Student: The target is an NAD(P)-binding domain-containing protein from Companilactobacillus: MENVLIIGATGSIGSIVRKNLLESSDSHLTLFVRDTSKIKDVNIERESVVSGDAAKISDINSAIEDQDIVFVSVTGNLPEIAQNIVTAMDDEAVQRIIFISSMGIYNEVNSDGDSNNISSALIPYRKAADVIEQSDLDSTIIRPSWFDDELDTNYQLTFKGETFVGRNVSRNSVADLATRIINEPTLYENESLGISRA

The starting nanobody is: QVQLQESGGGLVQSGGSLRLSCAASRNIDEFFSMGWYRQAPGNQRELVASINLFGFKDYVDSVKGRFTISRDIAENTVYLQMNSLNPEDTAVYYCKGTIYPADDNPDYWGKGTQVTVSS

Tutor: All structures and outcomes here are computed rather than measured, so real binding may differ.

Student: With each chain numbered sequentially, does the binder variant Leu53Ile/Phe56Trp improve on the starting design?

Tutor: Yes, predicted binding improves greatly. In CDR2, Ile53 keeps leucine's contacts with target Ser119 and Leu122 and adds Ala121. Phe56 lay against target Asp112 and Arg167, whereas Trp56 spans Met103, Val109, Trp146 and Arg167. The larger ring plausibly covers more nonpolar surface, though the mutations share the credit. This becomes the current lead.

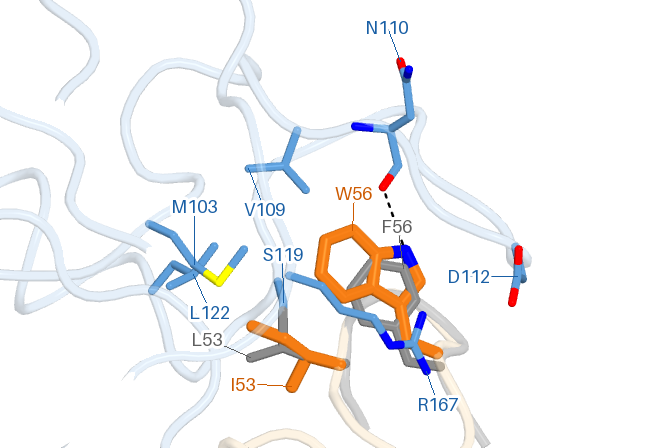
Phe56Trp and Leu53Ile, with old side chains gray, new ones orange, and target residues including Met103, Val109 and Leu122 blue. In every panel, a dashed line is a polar contact in that particular model; only those that persist from model to model count as bonds in the text.

Student: Does Asp29His/Pro101Ile/Asp103Glu bind more tightly than the current lead?

Tutor: No, modelled binding is much weaker. In CDR3, Ile101 meets target Thr75 and Glu103 hydrogen-bonds to Ser73. But CDR1's position 29 loses its backbone hydrogen bond to target Ala121 and the binder shifts, which may outweigh those gains.

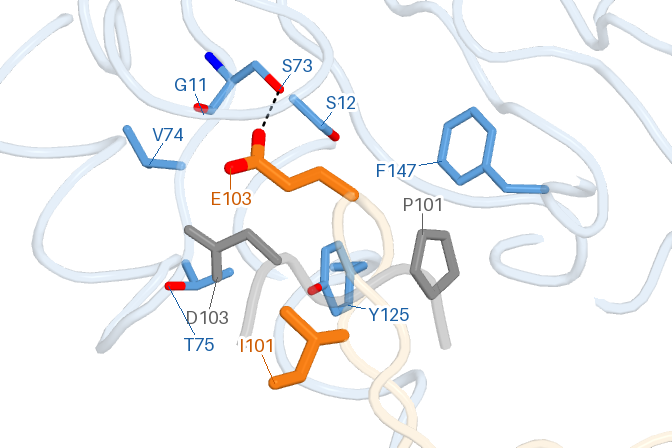
Asp103Glu and Pro101Ile near target Gly11 and Thr75, with the old binder overlaid on the new pose.

Student: Does Ile53His/Pro101Trp make a better or a worse binder?

Tutor: A worse one, the predictions say. His53 loses target Ala121. Trp101 lies against target Tyr125, Trp146 and Phe147, a region proline only grazed, but binder Trp56 leaves Trp146, so the added bulk may disturb existing packing.

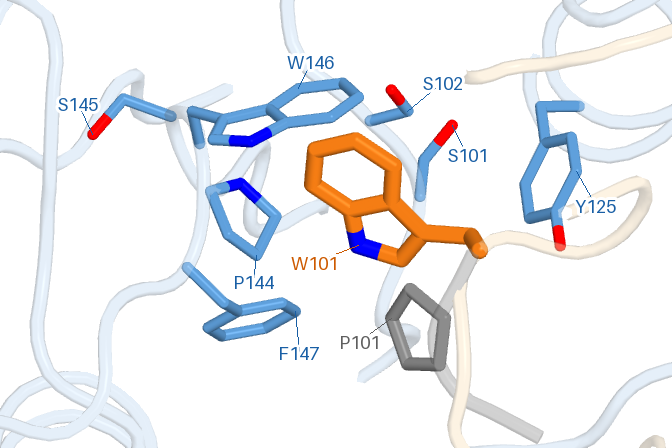
Pro101Trp beside target Tyr125, Trp146 and Phe147.

Student: Does Trp56Phe/Asp103Glu/Asn105Asp improve binding?

Tutor: No, predicted binding declines. Glu103 gains hydrogen bonds to target Ser12, and binder position 105 still has no lasting contact. The smaller Phe56 loses target Met103 and Trp146, suggesting that tryptophan's breadth matters.

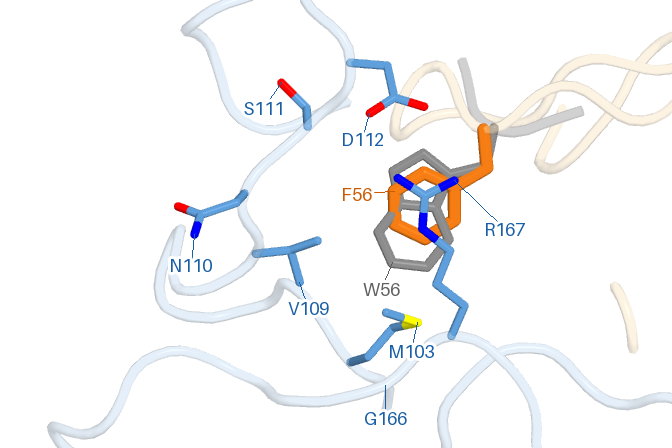
Trp56Phe beside target Met103, Val109 and Arg167.

Student: Does Ser33Ile/Ile53Tyr bind more tightly?

Tutor: No, it is expected to bind far more weakly. Ile33 touches target Trp146 as serine did. Tyr53 adds a hydrogen bond to target Ser102 and also reaches Trp146, but the binder moves and its Trp56 loses that residue, perhaps through crowding.

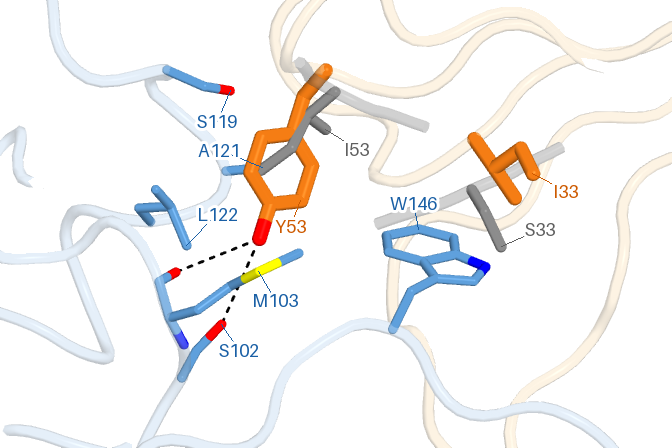
Ile53Tyr and Ser33Ile near target Ser102, Leu122 and Trp146.

Student: Is Phe31His/Gly55Val/Tyr100Glu better or worse?

Tutor: Neither; predicted binding stays comparable, though the binder repositions. His31 skims target Ala121 as before, and Val55 gains Asp112 and Gly113. Glu100 hydrogen-bonds to target Tyr125 but lacks tyrosine's packing against Tyr125, Pro144 and Phe147. Gains and losses may cancel, and the current lead stays.

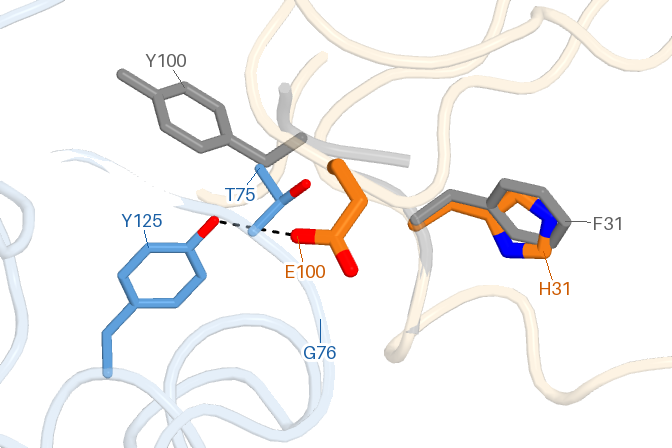
Tyr100Glu and Phe31His with target Thr75 and Tyr125, the old binder overlaid on the new pose.

Student: Does Phe31Leu/Phe32Leu improve binding?

Tutor: No, computed binding declines. Position 31 had little contact to lose, but binder Phe32 bridged target Met103 and Trp146. Leu32 meets Ala121 instead as the binder shifts, suggesting that a ring fits that nonpolar patch better.

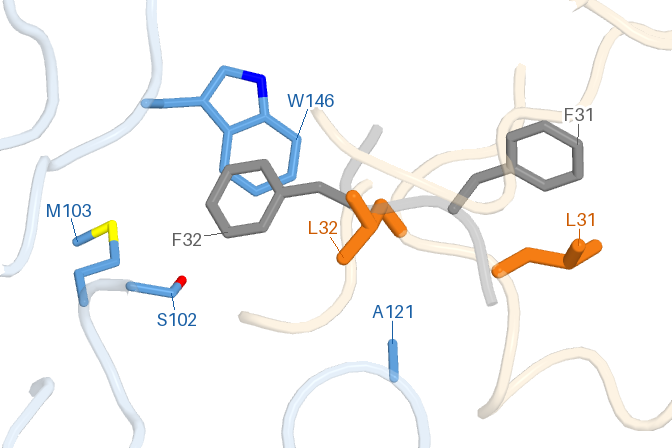
Phe32Leu and Phe31Leu near target Met103, Ala121 and Trp146.

Student: Does Ile99Leu/Tyr100His/Asp103Lys bind more tightly?

Tutor: No, predicted binding is essentially unchanged, so the current lead stands. Leu99 and Lys103 make no lasting contact. In a shifted pose, His100 keeps target Tyr125 but loses Ser102, Pro144 and Phe147. The contacts don't explain why this is tolerated.

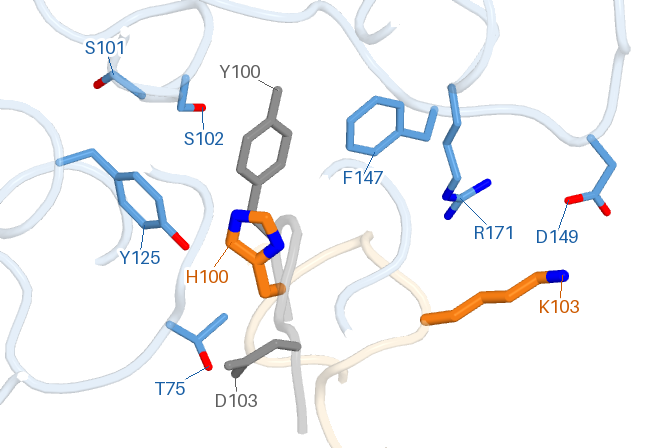
Tyr100His and Asp103Lys near target Thr75, Tyr125 and Phe147.

Student: Does Pro101Ser/Ala102Pro/Asp103Glu make a better or a worse binder?

Tutor: A better one, by prediction. This CDR3 stretch previously only brushed the target. Now binder Ser101 rests on target Thr75, while Pro102 sits against target Ile100 and Tyr125, its backbone hydrogen-bonding to Ser12 and Ile13. Glu103 hydrogen-bonds to target Ser12 and the Thr75 backbone. Proline's rigidity may hold the loop in a suitable shape. All three mutations join the current lead.

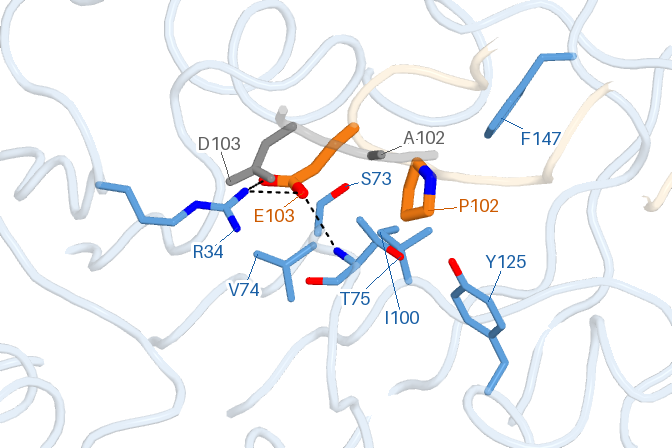
Asp103Glu and Ala102Pro near target Thr75, Ile100 and Tyr125.

Student: Does Pro102Asp/Glu103Asn improve on this new lead?

Tutor: No, predicted binding falls sharply. Both positions lose their hydrogen bonds and packing. Charged aspartate probably suits target Ile100 and Tyr125 poorly, and asparagine may be too short to reach the Thr75 backbone.

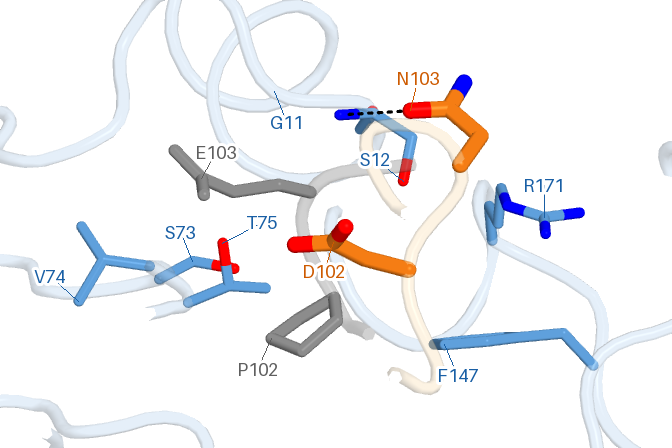
Pro102Asp and Glu103Asn near target Ser12, Val74 and Thr75.

Student: Does Phe54Arg/Pro102Phe bind more tightly?

Tutor: No, modelled binding is far weaker. Arg54 hydrogen-bonds to the target backbone at Val109 and Asn117 but gives up phenylalanine's nonpolar contacts with Met103 and Leu122. Phe102 finds target Ile13, Val74 and Phe147, yet the binder is displaced. Either mutation could be responsible.

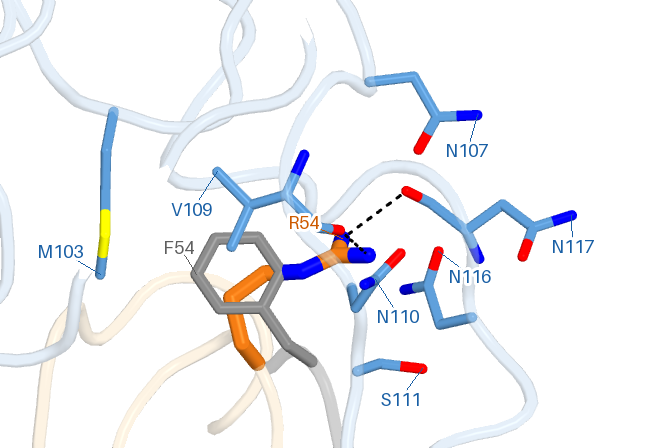
Phe54Arg beside target Met103, Val109 and Asn117.

Student: Is Glu30Ile/Thr98Ile/Glu103Trp better or worse?

Tutor: Much worse in the predictions. Binder position 30 stays peripheral, while Ile98 loses threonine's contact with target Trp146. Trp103 trades glutamate's hydrogen bonds to target Ser12 and Thr75 for packing against Phe147, probably removing a polar anchor.

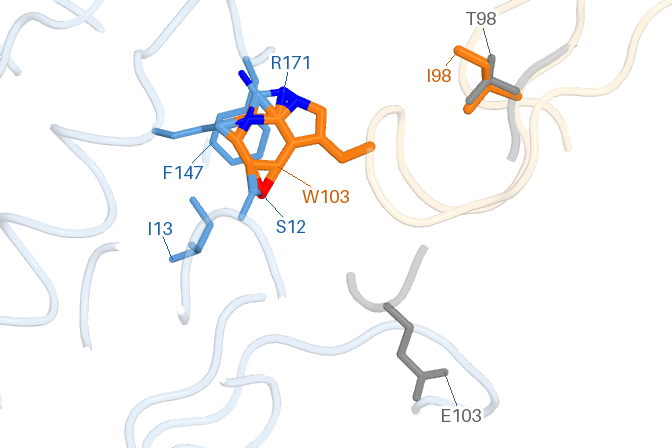
Glu103Trp and Thr98Ile with target Ser12 and Phe147, the old binder overlaid on the new pose.

Student: Does Gly55Asp/Ile99Phe/Pro102Ala improve binding?

Tutor: No, computed binding drops steeply. Phe99 stays off the interface. Asp55 meets target Asp112 and Gly113, possibly bringing like charges too close. Ala102 loses proline's backbone hydrogen bonds and only grazes target Ile100 and Tyr125.

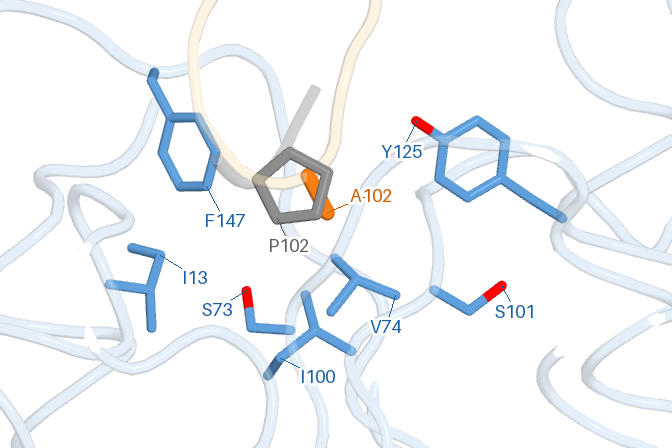
Pro102Ala beside target Ile13, Ile100 and Tyr125.

Student: Does Phe32Arg/Thr98Ser bind more tightly?

Tutor: No, expected binding is much weaker. Arg32 keeps target Trp146 but loses Met103, and Ser98, lacking threonine's methyl group, loses Trp146. Together they seem to strip nonpolar cover from this patch.

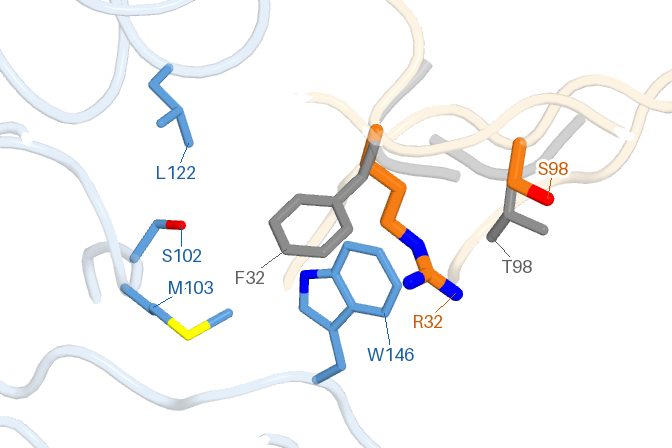
Phe32Arg and Thr98Ser near target Met103 and Trp146.

Student: Does Gly55Asp/Trp56Phe/Pro102Ala make a better or a worse binder?

Tutor: A far worse one, as modelled. Asp55 again adjoins target Asp112, and Ala102 again lacks the bonds to Ser12 and Ile13. Phe56 loses target Met103 and Val109 and, having no ring NH, cannot supply tryptophan's hydrogen bond to the Asn110 backbone.

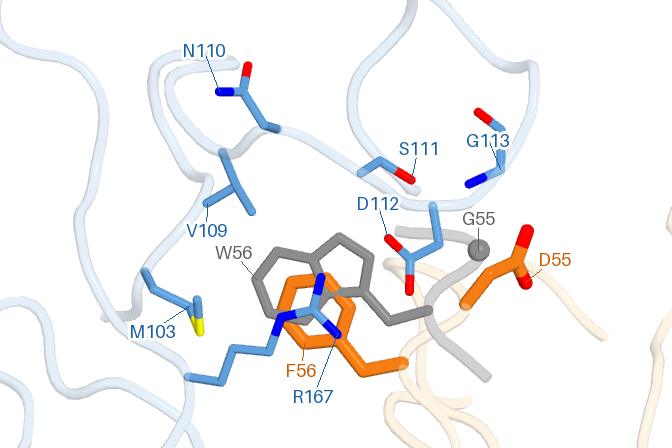
Trp56Phe and Gly55Asp near target Val109, Asn110 and Asp112.

Student: Does Trp56Tyr/Tyr100Trp improve binding?

Tutor: No, predicted binding declines greatly. Tyr56 hydrogen-bonds to target Asn110 but loses Met103 and Asp112. Trp100 keeps tyrosine's aromatic neighbours but drops its hydrogen bond to the backbone of target Ser101. Staying aromatic at both positions appears insufficient.

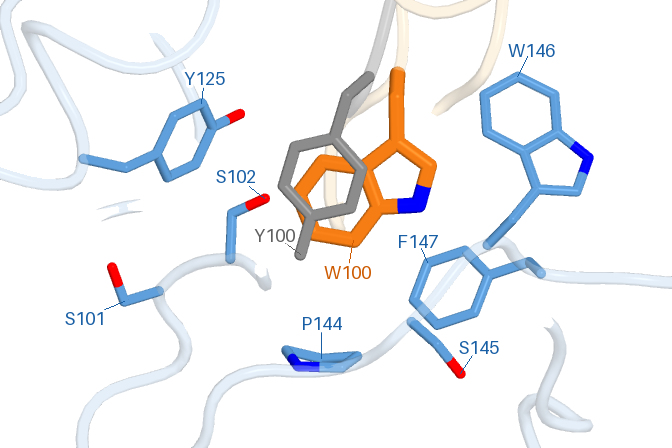
Tyr100Trp beside target Ser101, Tyr125 and Trp146.

Student: Does Tyr100Phe/Ser101Asn bind more tightly?

Tutor: No, computed binding is far weaker. Without the hydroxyl, Phe100 loses the bond to target Ser101, though most packing remains. Asn101 still touches target Thr75, but binder Pro102 loses target Ile13 and Ile100, suggesting that the loop sits less snugly.

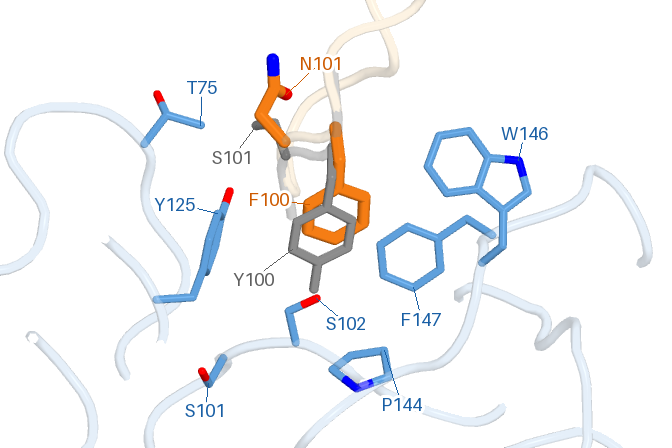
Tyr100Phe and Ser101Asn near target Thr75, Ser101 and Tyr125.

Student: Which design is best overall?

Tutor: Leu53Ile/Phe56Trp/Pro101Ser/Ala102Pro/Asp103Glu, predicted to bind far better than the start: QVQLQESGGGLVQSGGSLRLSCAASRNIDEFFSMGWYRQAPGNQRELVASINIFGWKDYVDSVKGRFTISRDIAENTVYLQMNSLNPEDTAVYYCKGTIYSPEDNPDYWGKGTQVTVSS

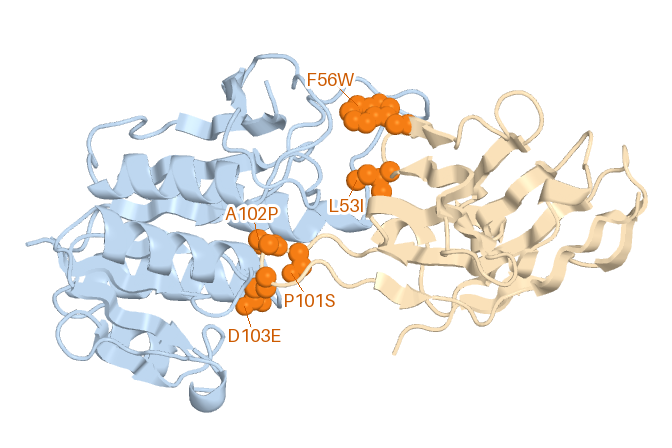
The final complex, with the target pale blue, the binder pale orange and mutated side chains as orange spheres.

Student: What does this target want from a binder?

Tutor: The predictions favor broad nonpolar cover around target Met103, Val109, Leu122 and Trp146, supplied by aromatic Phe32, Phe54 and Trp56 alongside compact Ile53 and Thr98. Binder Asp29 adds hydrogen bonds along target Ser119 to Ala121.

In CDR3, they favor Tyr100 for its ring and hydroxyl, a small Ser101, a rigid Pro102 and a long, polar Glu103, together reaching target Tyr125, Ser12 and Thr75. Context matters: Glu103 also appears in poorer variants, and replacing Tyr100 is tolerated only in variants made before its neighbours change.

They disfavor arginine at binder positions 32 and 54, smaller rings at 56, rings at 53, bulk at 101, and replacing Pro102 or Glu103. Since every variant combines mutations, these individual preferences remain inferences.